Fitting a nanobody to barstar

A surface that mixes aromatic rings with acidic and basic side chains poses a double problem: a binder must cover the rings without burying charges that have no partner. The target here, barstar (the barnase inhibitor) from Corynebacterium, presented such a surface to a nanobody. All structures were computed, and each verdict on binding came from a predicted rating of the interface, not a measurement.

Target sequence: MSVGRAYVAFDLDQVPHGDIQDFLHWFDLAAEFDDDSGTTTPELTRWYEALRAQYQPTPGWDGTKYFVARDFVWARISDAAAEDTARQLARELGVGFYITGDSTIKVELPDGTVIA

Starting nanobody: QVQLVESGGGLVQPGGSLRLSCAASGFTFDFFDMNWVRQPPGKGLEWVSDISSFGDTTTYADSVEGRFTIIRDNDKKMVYLQMTSLKTEDTAVYYCARGTAGGLLTGTLDGLDYEGQGTQVTVSS

Structure prediction before any mutation:
């Protein structure tokens, strides 16, 4: 059960991803300063909408919740089956993929490259 | 602005219990690991406990393990430290501290933000 994980899809053009520490530093800053405007890139919008259609938001601390920012979408999804769906969608849509709260810290690129 | 407001400290006898609270605002609370750190009188900061962004993983300093419990409530944007079996060496100002947005819990002071005033815990006969 992946309770307490969030899936992050991000725009490869705007987000540093050549080194895992640069990505993590970027994410810490972005998570602090980004506004939940609901506006992002076309590819990230499609990722978000596809997941939201299948995994609709639910109330509560353990519920499904989305945060849509200019350069990334953060998705906490209560249903653990969502992980493979979210990963595959990121590959198909050409965006980066990251899982928060996982003991394995890595970024997955749509070409199959893993940055760790 | 990141704001962390600690409360719940006080004077307690050895063996007693207290529950500290931390109210967070000014950042996306759900994204961050959260921590308690403390500063004993005349000493530097000491890491106490951390909790993952969703509360499913916790770690503790050896000196408090088994006696302290860290808890978070992401809906209320609160972190708590339930302290039991308190000892005189637990006397300190306790601070809630924001960790990283998606890294592993490190159990260290590295990279933590100490934004609040702290809350004094005094364990004394």
């Amino acid at each position: 059960m992946s309770v307490g994980r969030a899936y992050v899809a991000f725009d490869l053009d705007q987000v540093p991803h050549g080194d895992i520490q640069d990505f993590l530093h970027w994410f810490d800053l972005a998570a602090e300063f980004d506004d939940d405007s609901g506006t992002t890139t076309p590819e990230l919008t499609r990722w978000y909408e596809a997941l939201r259609a299948q995994y609709q938001p639910t109330p509560g601390w353990d519920g499904t919740k989305y945060f849509v920012a200019r350069d990334f979408v953060w998705a906490r999804i209560s249903d653990a089956a969502a992980e493979d769906t979210a990963r595959q969608l990121a590959r198909e849509l050409g965006v980066g993929f990251y899982i928060t709260g996982d003991s394995t810290i890595k970024v997955e690129l749509p070409d199959g490259t893993v940055i760790a | 602005q990141v704001q962390l407001v600690e409360s719940g400290g006080g004077l307690v006898q050895p063996g007693g219990s207290l529950r500290l609270s931390c109210a967070a605002s000014g950042f996306t609370f759900d994204f961050f690991d959260m921590n308690w750190v403390r500063q004993p009188p005349g000493k530097g900061l000491e890491w106490v406990s951390d909790i993952s962004s969703f509360g499913d993983t916790t770690t503790y300093a050896d000196s408090v393990e088994g006696r302290f419990t860290i808890i978070r409530d992401n809906d209320k944007k609160m972190v708590y430290l339930q302290m039991t079996s308190l000892k005189t060496e637990d006397t300190a100002v306790y601070y809630c501290a924001r960790g990283t947005a998606g890294g592993l819990l490190t159990g260290t002071l590295d990279g933590l933000d100490y934004e609040g005033q702290g809350t004094q815990v005094t364990v004394s006969s």

Numbering runs sequentially along each chain, not by an antibody scheme. Every mutation was in the binder, and each trial was compared with the baseline, the best design up to that point.

1. Phe54→Val was predicted to be neutral. The starting nanobody could not be placed reliably on barstar, and trading an aromatic ring for a small branched side chain did not alter that. The starting sequence remained the baseline.

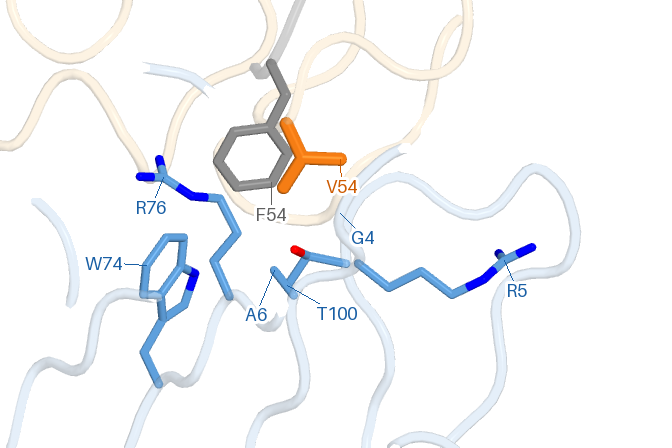
Phe54→Val, with the old side chain in gray, the new one in orange and target residues, including Arg5, Trp74 and Arg76, in blue. Throughout, dashed lines are the polar contacts of just the one model drawn; the text follows the consensus of the predictions, so the two can differ.

2. Phe54→Asp scored below the baseline and was dropped. A carboxylate costs more to remove from water than a phenyl ring does, but with neither design in a dependable position, no contact could account for the decline.

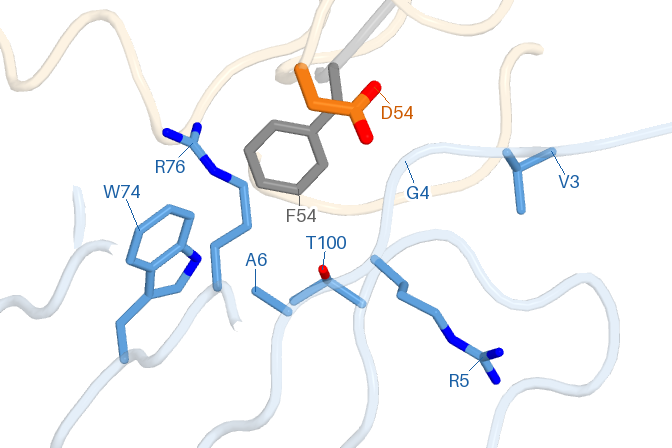
Phe54→Asp, shown with target Arg5, Trp74, Arg76 and Thr100.

3. Phe31→Arg, Thr100→Arg, Ala101→Pro and Leu104→Pro were together disfavored by the calculation. The set added two positive charges and two prolines, which restrict a loop's backbone. The binding mode stayed uncertain, so the cause was unclear, and none was kept.

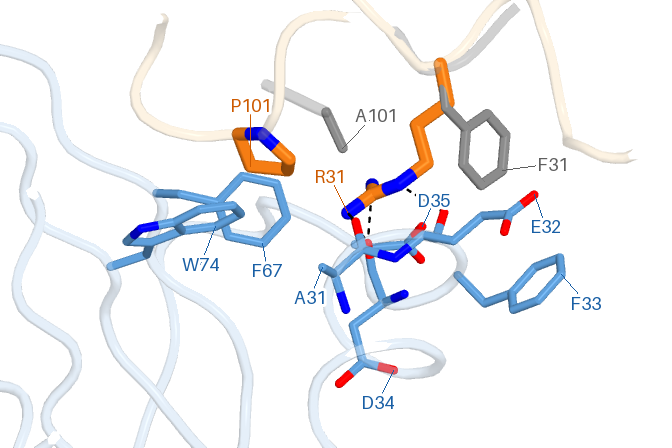
Phe31→Arg and Ala101→Pro near target Glu32, Asp34 and Phe67, with the old binder laid onto the new pose.

4. With Asp30→Asn, Phe31→Ile and Phe54→Tyr, the modelled interaction got weaker. A charge was removed, one ring became aliphatic and another gained a hydroxyl, but there was still no trustworthy interface to interpret. The baseline stood.

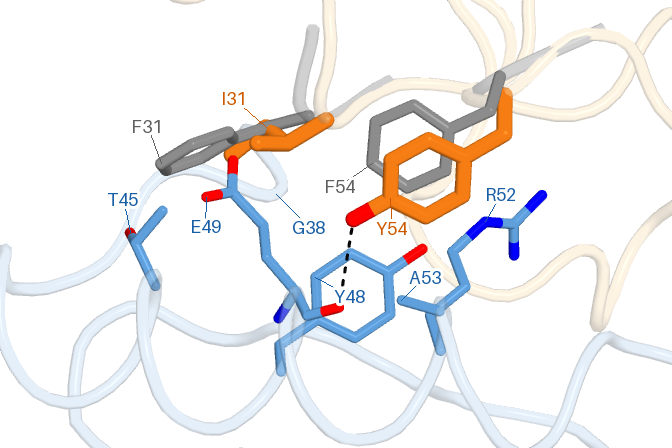
Phe54→Tyr and Phe31→Ile near target Tyr48, Glu49 and Arg52, with the old binder superimposed on the new pose.

5. Thr28→Val, Asp30→Glu and Asp56→Lys scored about level with the baseline and were not retained. Even with a charge reversed at position 56, the nanobody found no well-defined place on the target.

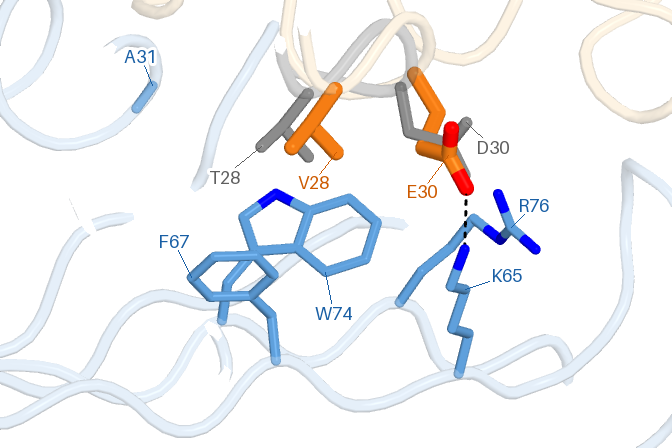
Asp30→Glu and Thr28→Val beside target Ala31, Lys65 and Phe67.

6. Thr28→Asn was predicted to be beneficial and entered the baseline. The nanobody now took up a credible position, with its Asn28 hydrogen bonding to the backbone of target Ala31 and Asp34 and resting against target Phe67. An amide reaches farther than threonine's hydroxyl and offers separate donor and acceptor atoms, which probably suited this stretch of backbone.

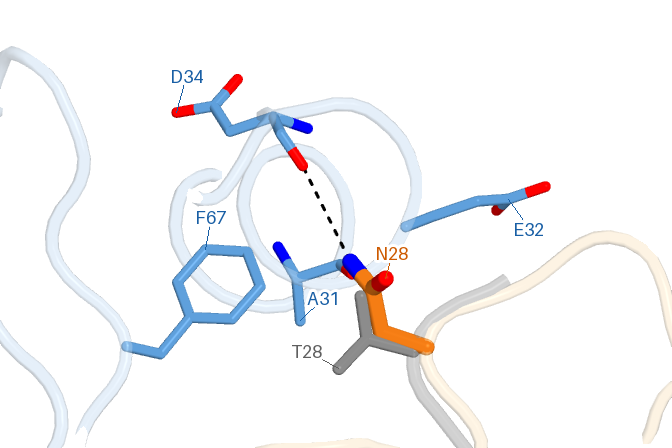
Thr28→Asn among target Ala31, Glu32, Asp34 and Phe67.

7. Asp30→Tyr, Arg98→Leu, Gly103→His and Leu104→Met scored far below the baseline and were discarded. Beforehand, binder Asp30 and Arg98 had formed salt bridges with target Lys65 and Glu32, respectively. Binder Gly103 had grazed target Tyr98, and binder Leu104 had lain against target Gly101, Asp102, Ser103 and Ile105. The variant could not be placed reliably. Losing two charge pairs was a plausible cause, although the four mutations were not separated here.

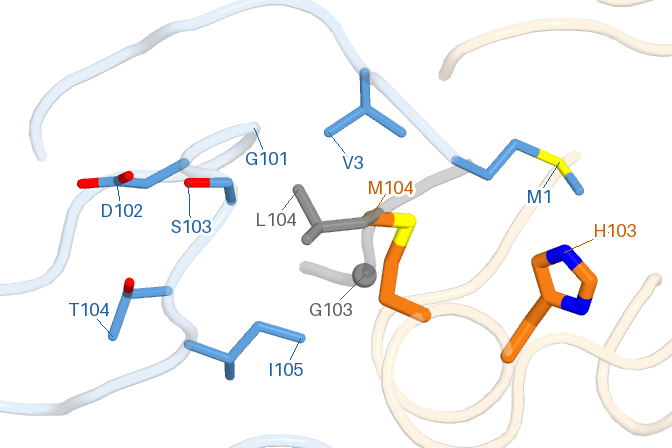
Leu104→Met and Gly103→His near target Gly101, Asp102, Ser103 and Ile105.

8. Phe31→Trp was predicted to be deleterious and was not kept. Binder Phe31 had nestled in a hydrophobic patch made of target Phe27, Ala31, Phe67, Phe72 and Trp74, whereas with tryptophan the binding mode became uncertain. The larger indole may have needed more room than those rings allowed.

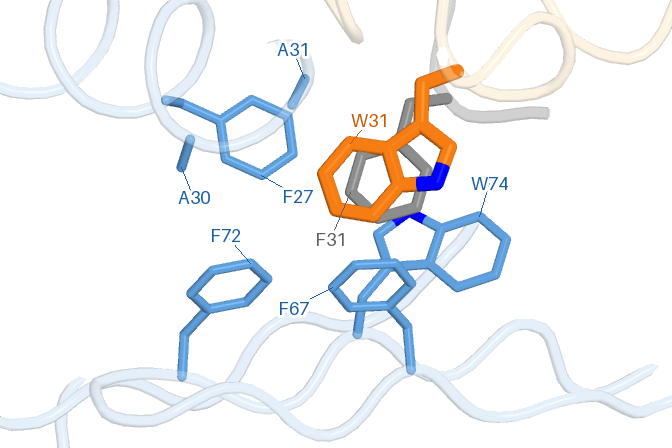
Phe31→Trp with target Phe27, Phe67, Phe72 and Trp74.

9. Phe31→Leu, Phe54→Ala and Leu105→Tyr were favored by the calculation, and all three were carried forward. Leu31 kept the hydrophobic contacts except for target Phe27. Phe54 had touched target Gly4, Arg5 and Arg76; Ala54 touched Arg5, Ala6 and Arg76, and its backbone hydrogen bonded to that last arginine. Tyr105, like the leucine before it, had no lasting contact. Elsewhere, binder Asp30 settled against target Lys65 and Trp74, and binder Asp75 bonded to the backbone of target Gly60, while binder Asp56 lost hydrogen bonds to target Ser2, Val3 and Gly4. Smaller side chains may have allowed a better seating, but no single mutation could be credited.

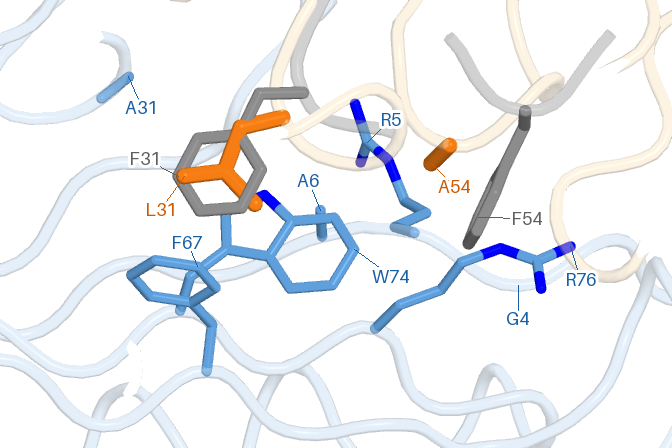
Phe31→Leu and Phe54→Ala with target Arg5, Ala31, Phe67, Trp74 and Arg76.

10. Thr57→Ser left the modelled interaction essentially unchanged, so the baseline kept threonine. Thr57 had hydrogen bonded to the backbone of target Gly101, whereas serine made no persistent contact. That bond apparently contributed little, as can happen when water is an equally good partner.

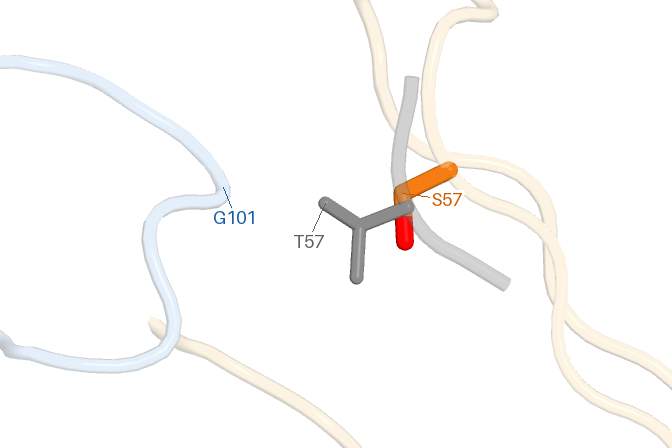
Thr57→Ser beside target Gly101.

11. Asn28→Thr, Ala54→Phe and Asp113→Tyr scored below the baseline and were rejected. Thr28 still reached target Phe67 and the Ala31 backbone but lacked the bond to Asp34. Phe54 added contacts with target Gly4 and Trp74 yet gave up the backbone hydrogen bond to Arg76, and the contacts that binder Asp30 and Asp75 had gained in trial 9 disappeared. Position 113 had no stable partner in either form. Broader contact by the ring perhaps failed to repay the lost hydrogen bonds.

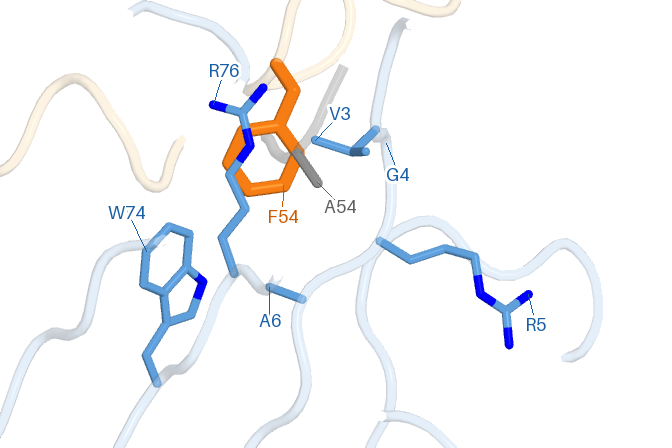
Ala54→Phe among target Gly4, Arg5, Ala6, Trp74 and Arg76.

12. With Asp56→Ser, Thr57→Ser, Gly102→Tyr and Asp113→Ser, the modelled interaction got stronger, and this variant became the baseline. The backbone of Gly102 had bonded to target Asp28 and Tyr98; Tyr102 kept the latter bond and lay against target Leu24, Asp28 and Tyr98. Position 56 exchanged contact with target Val3 and a salt bridge with Arg5 for a hydrogen bond to target Asp62. Ser57 lost the bond to target Gly101 and only brushed Trp61, while position 113 remained unengaged. Binder Ile51 and Arg72 newly met target Trp61, and the backbone bond to target Arg76 passed from binder Ala54 to Ser53. Ala54 no longer touched that arginine, nor did binder Asp30 touch target Trp74. The added ring was an appealing explanation, but the gain belonged to the whole set.

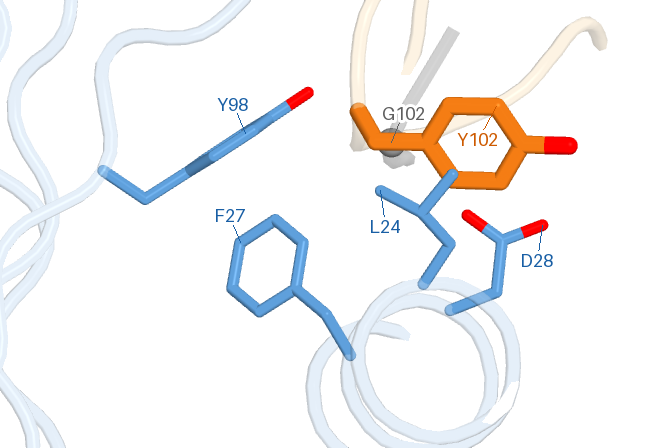
Gly102→Tyr with target Leu24, Phe27, Asp28 and Tyr98.

13. Ala101→Trp was strongly disfavored by the calculation, so alanine stayed. It had sat against target Phe27, with its backbone hydrogen bonded to target Asp28. With tryptophan, no convincing arrangement emerged, suggesting that a space suited to a methyl group could not take an indole.

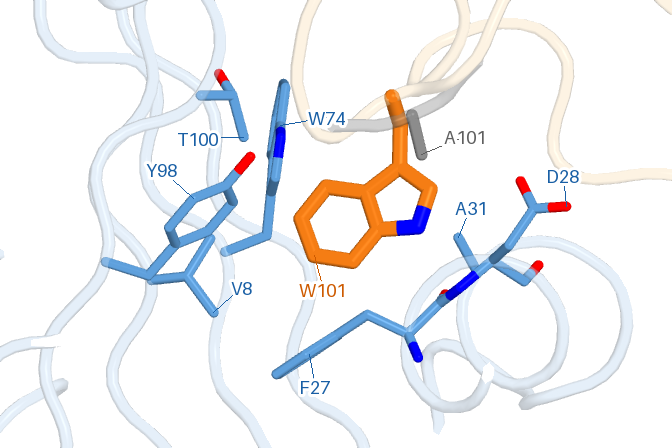
Ala101→Trp near target Phe27, Asp28, Trp74 and Tyr98.

14. Thr106→Val scored above the baseline and was adopted. The mutation replaced a hydroxyl with a methyl while preserving the branched shape. Neither residue consistently touched barstar, so the contacts did not explain the improvement.

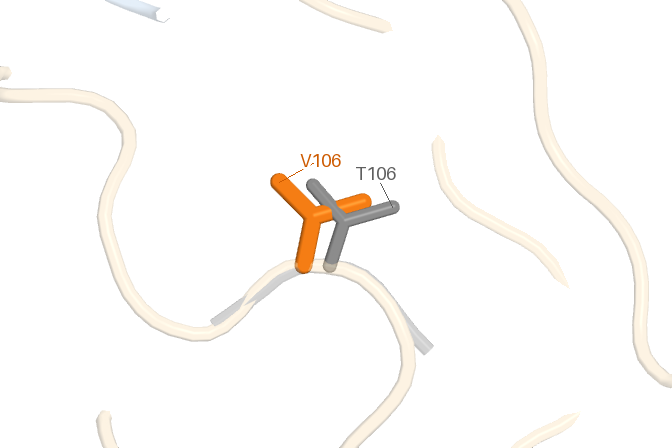
Thr106→Val, with no target residue near enough to be drawn.

15. Arg98→Leu was predicted to be highly deleterious and was set aside. The arginine had lain along target Glu32 and formed a salt bridge with it, whereas leucine found no steady partner. Binder Tyr102 also lost its packing against target Tyr98 and a backbone-to-backbone hydrogen bond with target Gly101. This isolated one mutation from trial 7 and suggested that Arg98 both paired a charge and helped position the loop that followed it.

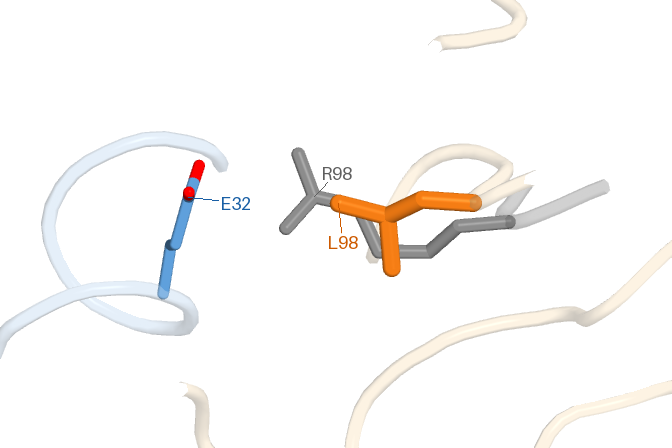
Arg98→Leu beside target Glu32.

16. Asn28→Phe made the modelled interaction much weaker, and the baseline kept asparagine. Its amide had bonded to the backbone of target Ala31 and Asp34, next to Phe67, while the variant had no dependable binding mode. A phenyl ring cannot make those bonds, and its bulk may have added to the penalty.

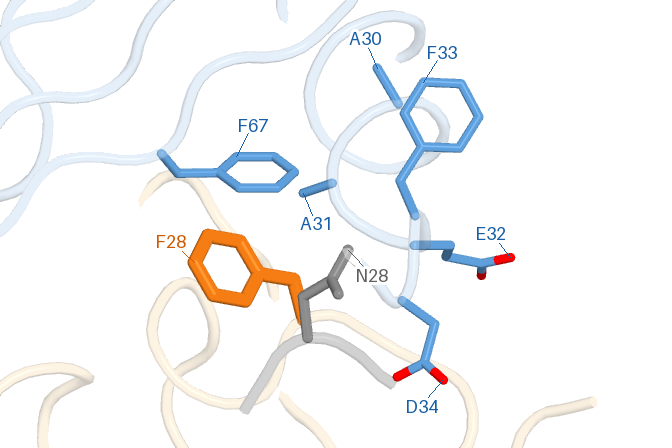
Asn28→Phe among target Ala31, Phe33, Asp34 and Phe67.

17. Asn28→Phe, Asp30→Tyr, Tyr102→Lys and Leu104→Val scored far below the baseline and were not taken up. The replaced residues had supplied hydrogen bonds to the backbone of target Ala31 and Asp34, the salt bridge to target Lys65, and packing against target Leu24, Asp28, Tyr98 and Ile105. The variant's placement was uncertain. Because Asn28→Phe alone had caused a large drop, little could be inferred about the other three.

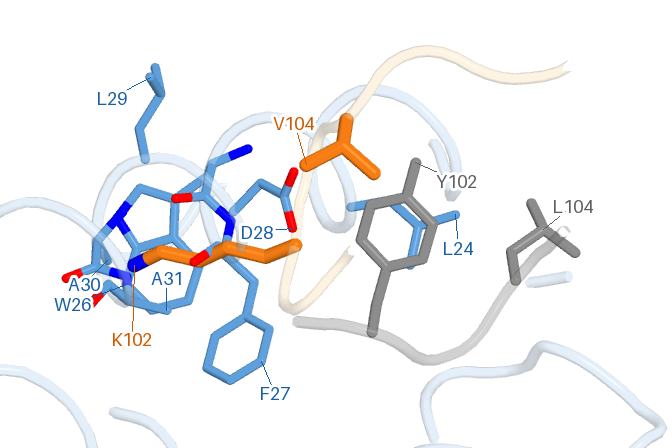
Tyr102→Lys and Leu104→Val near target Leu24, Phe27 and Asp28, with the variant laid onto the earlier design's pose.

The best design overall came from trial 14. It carried Thr28→Asn, Phe31→Leu, Phe54→Ala, Asp56→Ser, Thr57→Ser, Gly102→Tyr, Leu105→Tyr, Thr106→Val and Asp113→Ser. It scored far above the starting nanobody, and its interface was predicted with confidence.

Final nanobody: QVQLVESGGGLVQPGGSLRLSCAASGFNFDLFDMNWVRQPPGKGLEWVSDISSAGSSTTYADSVEGRFTIIRDNDKKMVYLQMTSLKTEDTAVYYCARGTAYGLYVGTLDGLSYEGQGTQVTVSS

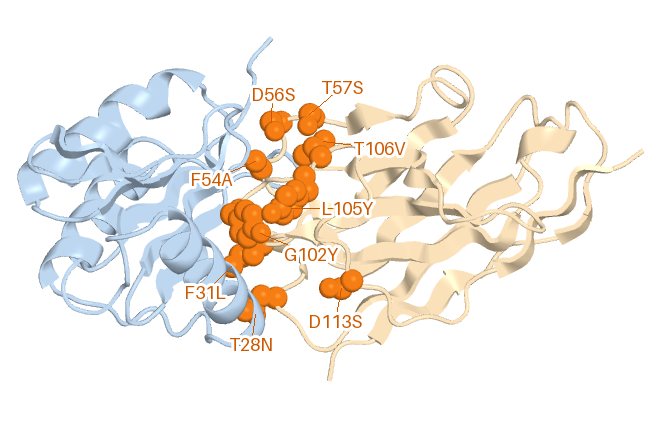
The final complex, with the target in pale blue, the binder in pale orange and side chains that differ from the start as orange spheres.

The predictions favored a binder that combined well-placed polar groups with hydrophobic side chains of fitting size. Single mutations gave the clearest support to Asn28, an amide for the backbone of target Ala31 and Asp34; to Arg98, a positive charge for target Glu32; and to Ala101, a small side chain against target Phe27. Valine was also preferred to threonine at binder position 106, for no visible reason.

Evidence from combined mutations was less direct. It pointed to leucine at binder position 31 against target Phe67, Phe72 and Trp74, alanine at 54 beside target Arg5, and tyrosine at 102 across target Leu24, Asp28 and Tyr98. In the final model, binder Asp30 also paired with target Lys65, binder Phe32 lay on target Ala31 and Glu32, binder Leu104 met target Ile105, and binder Ile51, Arg72 and Asn74 gathered against target Trp61. The changes to avoid in the binder, by these predictions, were tryptophan at 31 or 101, phenylalanine at 28, and a hydrophobic substitute such as leucine for Arg98.